# Mutating a helical minibinder against a bacterial DUF2007 protein

The starting design was an 86-residue minibinder that laid its second and third helices against a bacterial DUF2007 domain-containing protein.

Target: MKKNRTVKVYTAKDQFEANLIKGLLESEGIPCNLVTQVPHSVYPFTVDGLAEVQIMVREEDADRAREIIESKEGEKNNQL

Starting binder: DVEEFIDMIERLLNDDDDDERDRRRFREFLRFAIGHLRFLLRRESEREARRKLRRFFNNNKDQFRGFSDDEFEEILELLFDFVLNQ

The two are predicted to dock like this:
Amino acid sequence: MKKNRTVKVYTAKDQFEANLIKGLLESEGIPCNLVTQVPHSVYPFTVDGLAEVQIMVREEDADRAREIIESKEGEKNNQL
Amino acid sequence: DVEEFIDMIERLLNDDDDDERDRRRFREFLRFAIGHLRFLLRRESEREARRKLRRFFNNNKDQFRGFSDDEFEEILELLFDFVLNQ
Repeated sequence: MKKNRTVKVYTAKDQFEANLIKGLLESEGIPCNLVTQVPHSVYPFTVDGLAEVQIMVREEDADRAREIIESKEGEKNNQL
Repeated sequence: DVEEFIDMIERLLNDDDDDERDRRRFREFLRFAIGHLRFLLRRESEREARRKLRRFFNNNKDQFRGFSDDEFEEILELLFDFVLNQ
């Protein structure tokens, strides 16, 4: 049997929001990993929007994680 | 409502320093905490919601070097009062 795969459940706008969601999920017993998509050369200063961070959880936790995040006003889109 | 409550928290704690980034981060933290507490209270007892909310606070404490443990406990109680007195 293969181990649980990780899936993306949220894209945080910066590292601070990512840390909030990580702390939130971990308080519920959901381990998660943060994956940054932008090069570090953009990140060294105050970064907004360019330092998006993906929140990854085990697939078995994905539904629970999404439910928790959605109920927290973790809306991130509609920025078009 | 939520924004007015957050304004009140900032005023009561009087840690209104000059760093706008710290204020923005603190306000975002409180918004997340309120939403999470509402979620917990719909599904769990008040006692369990308090335990999990405190754990959430502890998991994020390192991002807020301007607050003492006593201040975090005060914030936790204020959040409970706000959400329960909706």

The binder's Phe29, Phe32 and Phe56 met a hydrophobic stretch of target helix carrying Leu20, Ile21 and Leu24, while its Arg25, Gln63 and Phe64 gathered around the target's Phe16. Toward the edges, binder Lys52 and Arg43 formed salt bridges with target Glu28 and Glu67, respectively.

All structures here were modeled, so every binding effect is a prediction rather than a measurement. Each candidate was built on the running best and compared with it. Mutated residues always belong to the binder, and the residues they contact belong to the target.

## H36Y/E44R

His36 rested on Leu24 and hydrogen-bonded to the target's Glu28, while Glu44 sat near that same negative charge. The pair was likely neutral for binding, and the starting design stayed. Tyr36 kept those contacts and added a hydrogen bond to Ser27, but Arg44 only grazed Glu28. These exposed polar changes may have been worth little in competition with water.

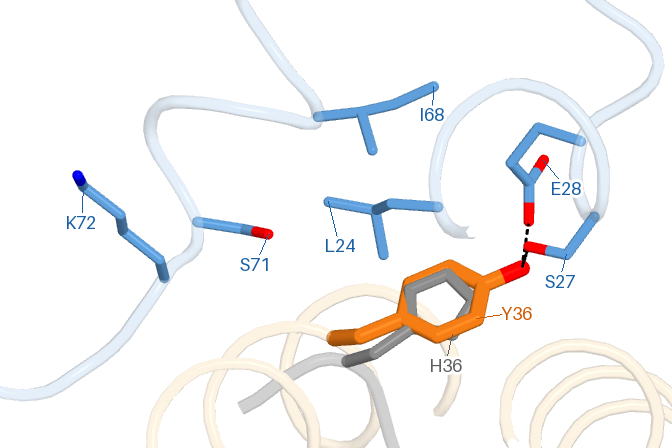
H36Y near target Leu24, Ser27 and Glu28, with the old side chain gray, the new one orange and target residues blue. Only one of the repeated predictions is pictured each time, with dashes for its possible hydrogen bonds; the text follows the consensus of the predictions, so the two can differ.

## D18A/F39Y

Asp18 lay in a loop without lasting target contact, and Phe39 leaned on Glu67, Ile68 and Ser71. This candidate was predicted to associate more readily and became the running best. Ala18 remained uninvolved, and Tyr39 kept the same three partners. A hydroxyl might suit this partly polar edge, but the contacts did not explain the gain, and neither mutation was tested alone.

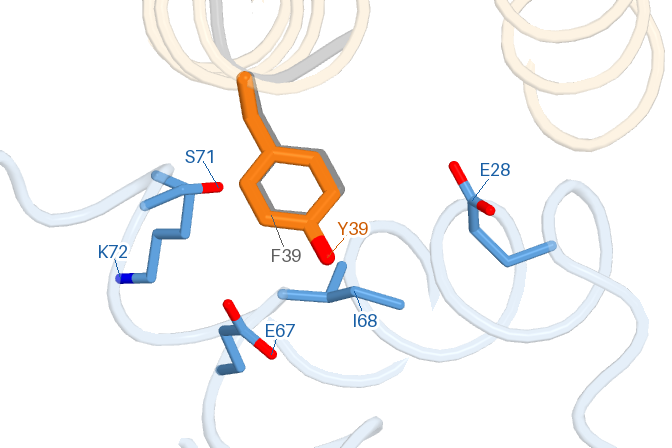
F39Y beside target Glu67, Ile68 and Ser71.

## F32E

Phe32 lay against Leu20, Ile21 and Lys72. Replacing it had essentially no predicted effect, and the running best stood. Glu32 gave up both hydrophobic partners but formed a salt bridge with Lys72, which plausibly offset the lost packing.

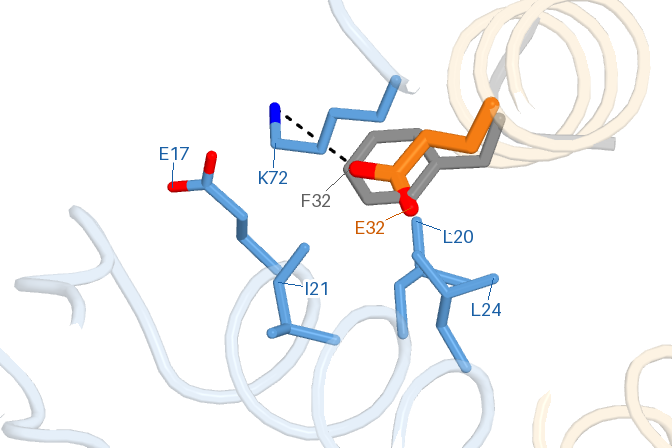
F32E among target Leu20, Ile21 and Lys72.

## F64Y

Phe64 sat in a loop, touching the target's Phe16. With this mutation, the design became a weaker predicted binder and was set aside. Tyr64 still touched Phe16, so the contacts offered no explanation. One possibility is that the hydroxyl was costly to accommodate in nonpolar surroundings.

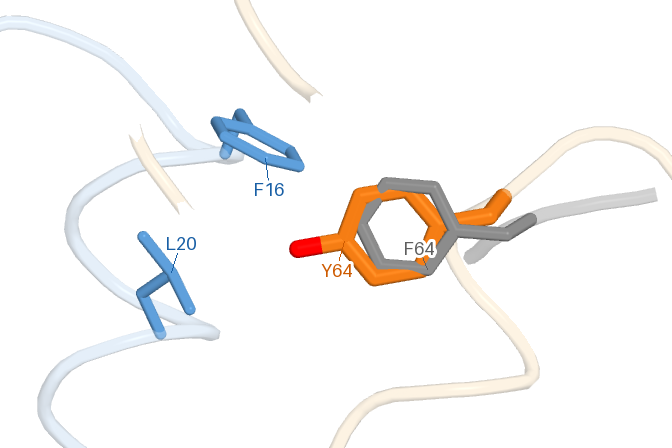
F64Y near target Phe16 and Leu20.

## F32I/F56M

Phe32 touched Leu20, Ile21 and Lys72, and Phe56 covered Leu20, Gly23 and Leu24. The modeled grip stayed about as it was, and the pair was not kept. Ile32 retained only Lys72, and Met56 only Leu24. Losing so much contact so cheaply suggested that neither ring was indispensable in this background.

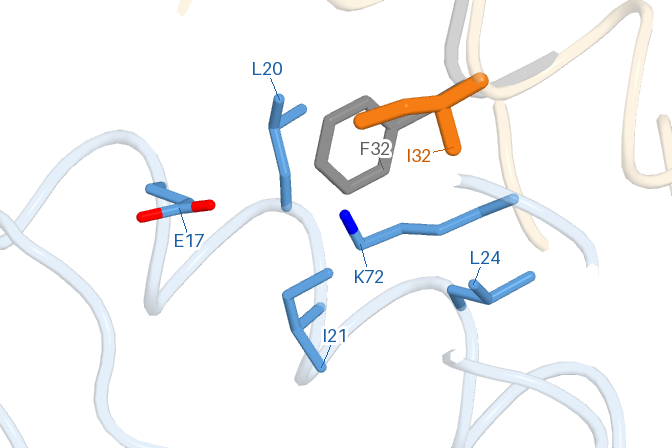
F32I near target Leu20, Ile21 and Lys72.

## R25W/R43F

Arg25 lay along Phe16, and Arg43 paired with Glu67. The prediction was a large setback. Trp25 still met Phe16, but Phe43 hardly reached Glu67. The broken salt bridge was a plausible cause, as was losing two positive charges facing a glutamate-rich surface, though the mutations could not be separated.

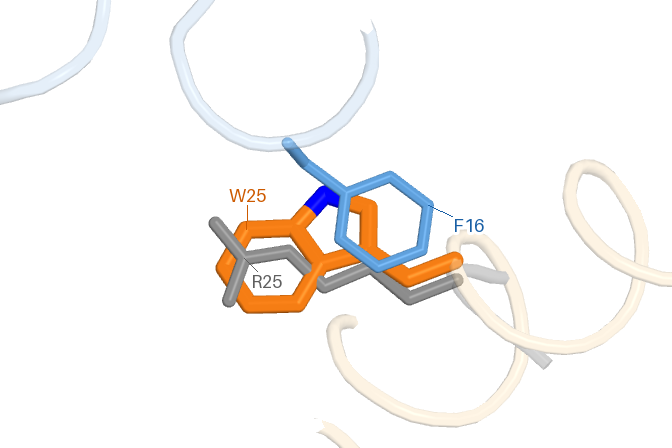
R25W beside target Phe16.

## E28L

The binder's Glu28 pressed against Phe16 and Leu20, close to the like charge of Glu17. This mutation was likely beneficial for binding and was carried forward. Leu28 packed against Glu17 and Leu20, probably relieving repulsion while giving Leu20 a nonpolar neighbor. Elsewhere, the binder's Val2 and Arg31 picked up Glu73 in the target's C-terminal loop, with Arg31 making a backbone-to-backbone hydrogen bond.

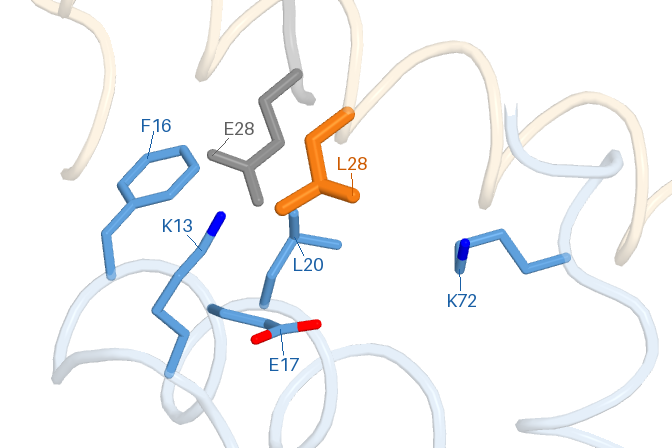
E28L among target Phe16, Glu17 and Leu20.

## R55Q/N60Y

Arg55 lay on Ser27 and hydrogen-bonded to its backbone, while Asn60 touched Leu20. The candidate was expected to associate far less readily and was dropped. Gln55 had no persistent partner. Tyr60 kept Leu20 and bonded to the Asn19 backbone, but several binder contacts with Glu73 disappeared. Either the shorter reach at 55 or the added bulk at 60 could have been responsible.

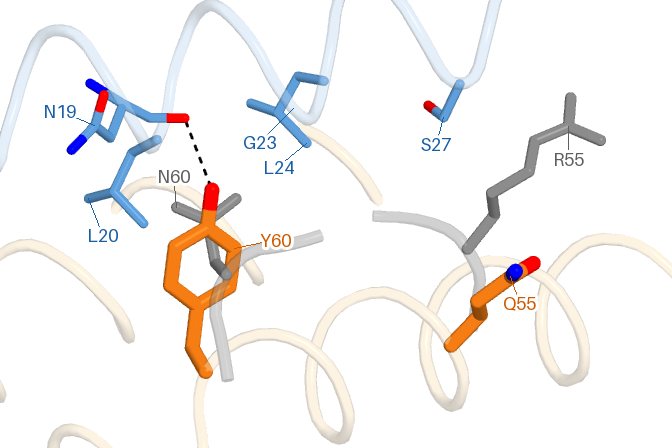
R55Q/N60Y along target Asn19, Leu20 and Ser27.

## N59T/F64Y

Asn59 sat over Gly23 and hydrogen-bonded to its backbone, and Phe64 touched Phe16. The pair was computed to be strongly unfavorable. Tyr64 kept Phe16, while Thr59 stayed on Gly23 without the hydrogen bond, and contacts with Glu73 were lost. F64Y alone had cost less, hinting that N59T added harm, although the background had changed in between.

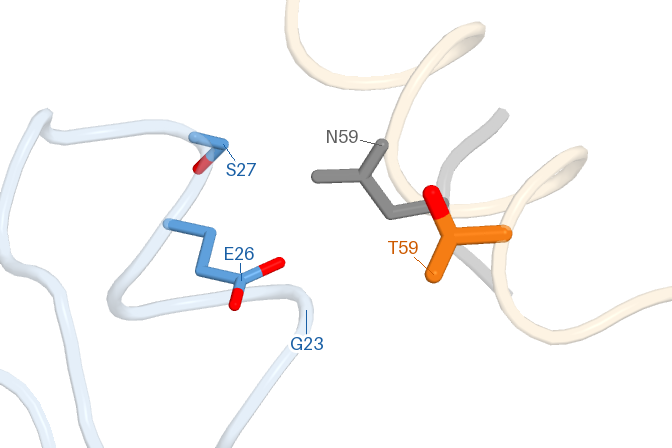
N59T near target Gly23, Glu26 and Ser27.

## G35N

Gly35 made a backbone hydrogen bond to Ser71. Once it was mutated, the design became a weaker binder in the model. Asn35 reached Lys72 and Gly74 and bonded to the Lys72 backbone, but the binder's Val2 contact and Arg31 backbone bond with Glu73 were lost. The added side chain may have nudged the target's loop out of a better arrangement.

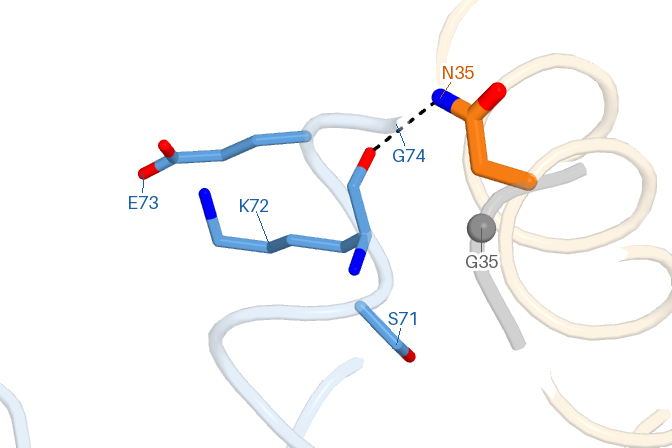
G35N beside target Ser71, Lys72, Glu73 and Gly74.

## V2M

Val2, on the first helix, touched Glu73. The mutation loosened the predicted grip and was not kept. Met2 found no stable partner, and the binder's Arg31 and Ile34 also let go of Glu73. Compact valine seemed to support this cluster better than a long, flexible side chain.

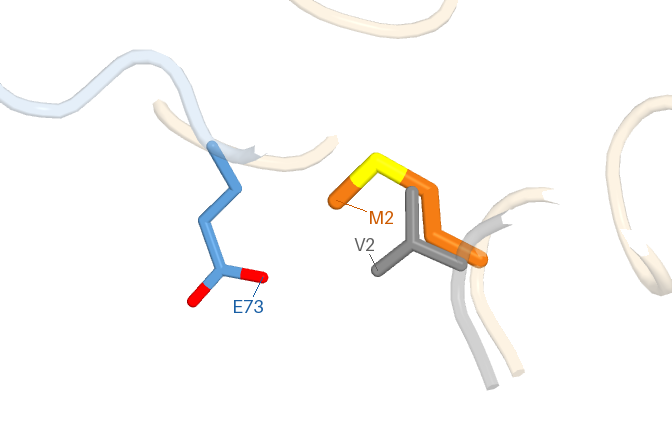
V2M near target Glu73.

## N60V/Q63L

Asn60 touched Leu20, while Gln63 lay on Phe16 and Asn19 and hydrogen-bonded to the Phe16 backbone. The pair was a predicted improvement and became the running best. Val60 covered Leu20 and Gly23, and Leu63 spanned Phe16, Asn19 and Leu20. The binder's Phe64 also gained Leu20 as its Phe56 lost it. Replacing two amides with hydrocarbon probably buried this patch well enough to outweigh the missing hydrogen bond, though the credit could not be divided.

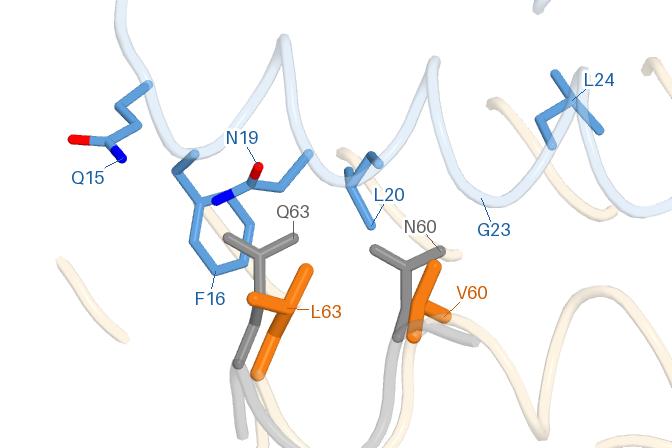
N60V/Q63L over target Phe16, Asn19, Leu20 and Gly23.

## H36F

His36 now touched Leu24, Ile68 and the target's Glu28, still hydrogen-bonding to the last. The mutation was likely neutral, and histidine stayed. Phe36 kept all three neighbors without the bond. Together with the earlier tyrosine, this suggested that a ring could serve here with or without a polar group.

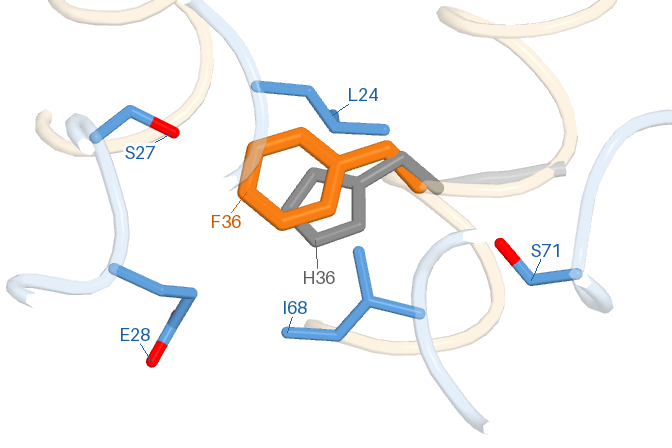
H36F among target Leu24, Glu28 and Ile68.

## L28K/N59Q

Leu28 rested against Glu17 and Leu20, and Asn59 held the Gly23 backbone. This candidate was predicted to associate less readily than the running best. Lys28 kept both neighbors and added a salt bridge to Glu17, while Gln59 touched Gly23 without bonding to it. The new ion pair apparently could not pay for that lost bond, for a charge beside Leu20, or for both.

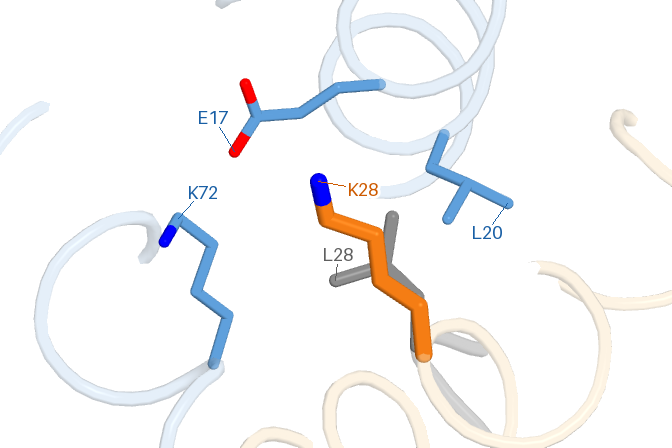
L28K near target Glu17, Leu20 and Lys72.

## R25L/Y39F

Arg25 lay on Phe16, and Tyr39 on Glu67 and Ile68. The modeled effect was highly unfavorable. Leu25 kept Phe16 and Phe39 added Ser71, while the binder's Arg31 lost Lys72 and Glu75. The local contacts explained little. Both candidates lacking Arg25 fared badly, but each had a second mutation, here the reversal of an earlier accepted change.

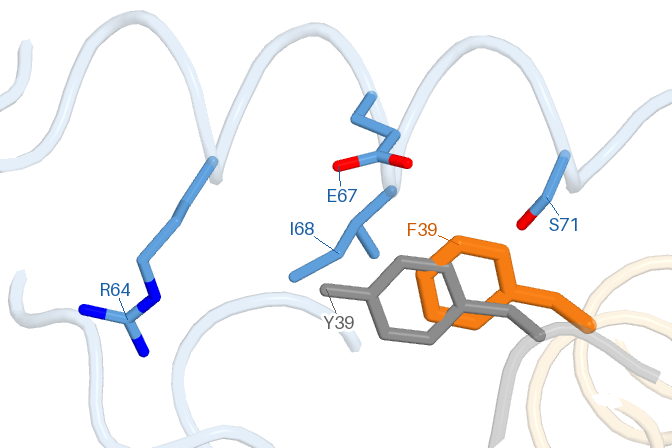
Y39F beside target Glu67, Ile68 and Ser71.

## Y39N/L63Y

Tyr39 covered Glu67 and Ile68, and Leu63 bridged Phe16, Asn19 and Leu20. With both replaced, the design was expected to be a much weaker binder. Asn39 scarcely reached Ile68, and Tyr63 lost Leu20. Packing thinned at two separate sites, and either could have driven the decline.

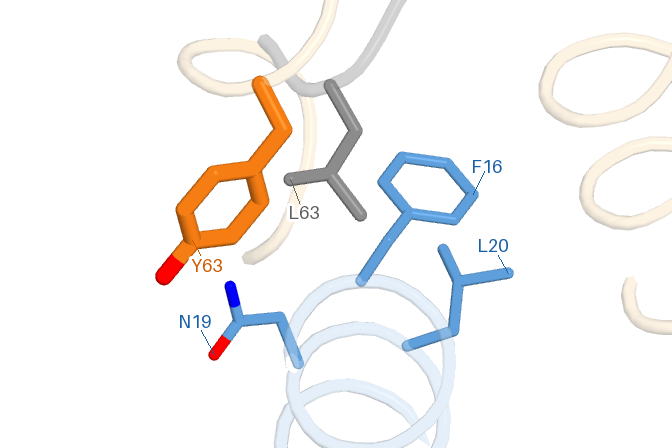
L63Y near target Phe16, Asn19 and Leu20.

## Y39D/F56M

Tyr39 sat on Glu67 and Ile68, and Phe56 on Gly23 and Leu24. The computed grip loosened sharply. The binder shifted on the target, with Asp39 forming a salt bridge to Lys72 and Met56 moving to Leu20. Since F56M had been tolerated in an earlier pair, suspicion fell mainly on trading a ring for a short acid near Glu67.

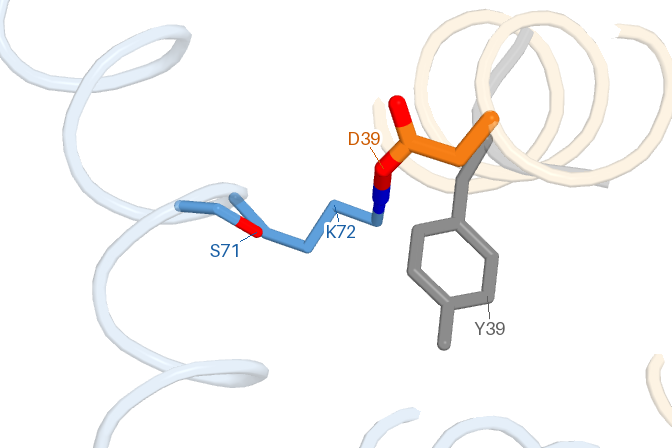
Y39D near target Ser71 and Lys72, with the old binder overlaid on the new pose.

## F32I/Y39R

Phe32 now touched Ile21, Leu24 and Lys72, while Tyr39 lay on Glu67 and Ile68. The prediction amounted to a setback. Ile32 met Leu20, Leu24 and Lys72, and Arg39 reached Ile68 and Ser71 without pairing with Glu67. Position 32 had been forgiving before, so losing the tyrosine seemed the likelier cause.

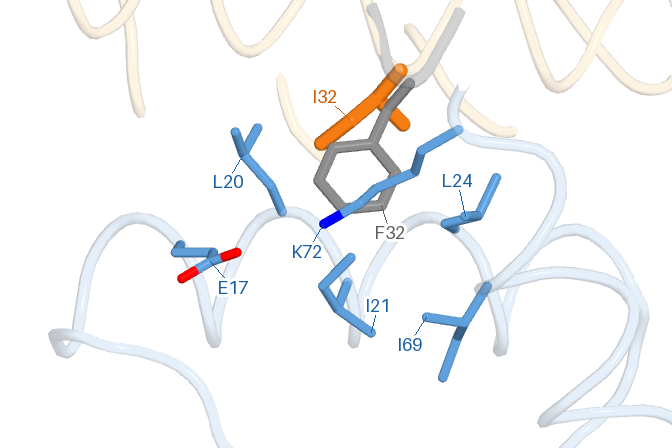
F32I among target Leu20, Ile21, Leu24 and Lys72.

## G35P

Gly35 now only brushed Ser71, Lys72 and Glu73. The mutation was likely very detrimental to binding. Pro35 pressed on Lys72, while the binder's Arg31 lost Lys72 and Glu75 and its Phe32 lost Leu24. Proline lacks a backbone NH and may have distorted the helix, besides adding bulk where asparagine had also been unwelcome.

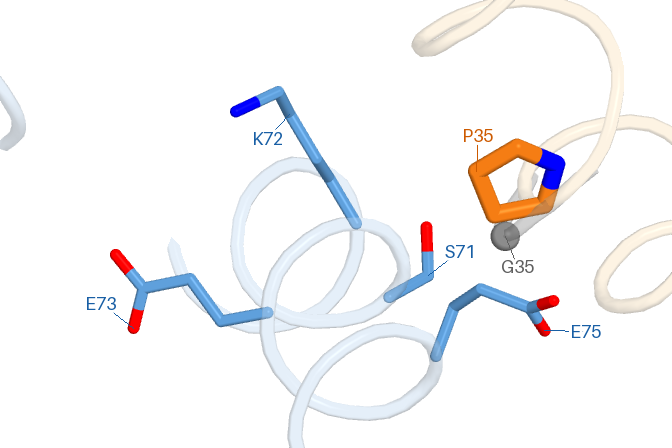
G35P beside target Ser71, Lys72, Glu73 and Glu75.

## The final design

The best design overall carried D18A/E28L/F39Y/N60V/Q63L. It was predicted to bind far better than the start, with a confidently modeled interface.

Final binder: DVEEFIDMIERLLNDDDADERDRRRFRLFLRFAIGHLRYLLRRESEREARRKLRRFFNNVKDLFRGFSDDEFEEILELLFDFVLNQ

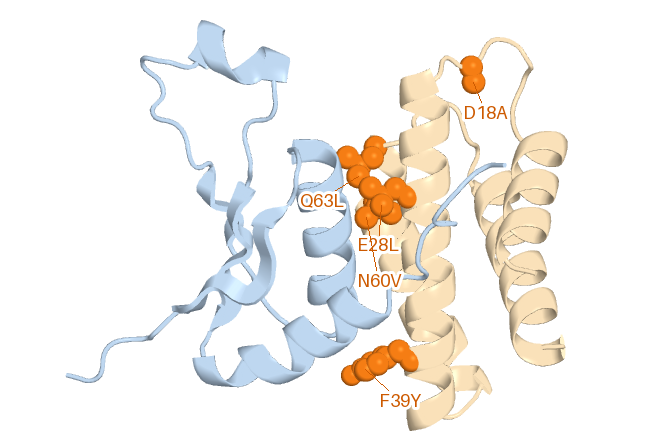
The final complex, with the target pale blue, the binder pale orange and side chains that differ from the start as orange spheres.

## What this target wants from a binder

The predictions favored nonpolar cover over the target's Phe16, Leu20 and Gly23, with leucine at binder positions 28 and 63, valine at 60 and phenylalanine at 64, alongside the untested Phe29. Binder positions 32, 36 and 56 were more tolerant, though changing them brought no gain.

Around that patch, the models favored the binder's Tyr39 against target Glu67 and Ile68, Asn59 bonded to the Gly23 backbone, and arginines at 25, 43 and 55, facing Phe16, Glu67 and Ser27. All of these preferences came from paired mutations and are correspondingly less certain. Next to the target's C-terminal loop, single mutations supported keeping the binder's Val2 and Gly35, which accompanied the hold of its Arg31 on Glu73.

The predictions argued against an acid at binder position 28 beside target Glu17, a hydroxyl on the ring at 64, added bulk at 35 and, more tentatively, tyrosine at 60 or 63 and losing the ring at 39. No candidate that introduced a salt bridge at a mutated position came out ahead.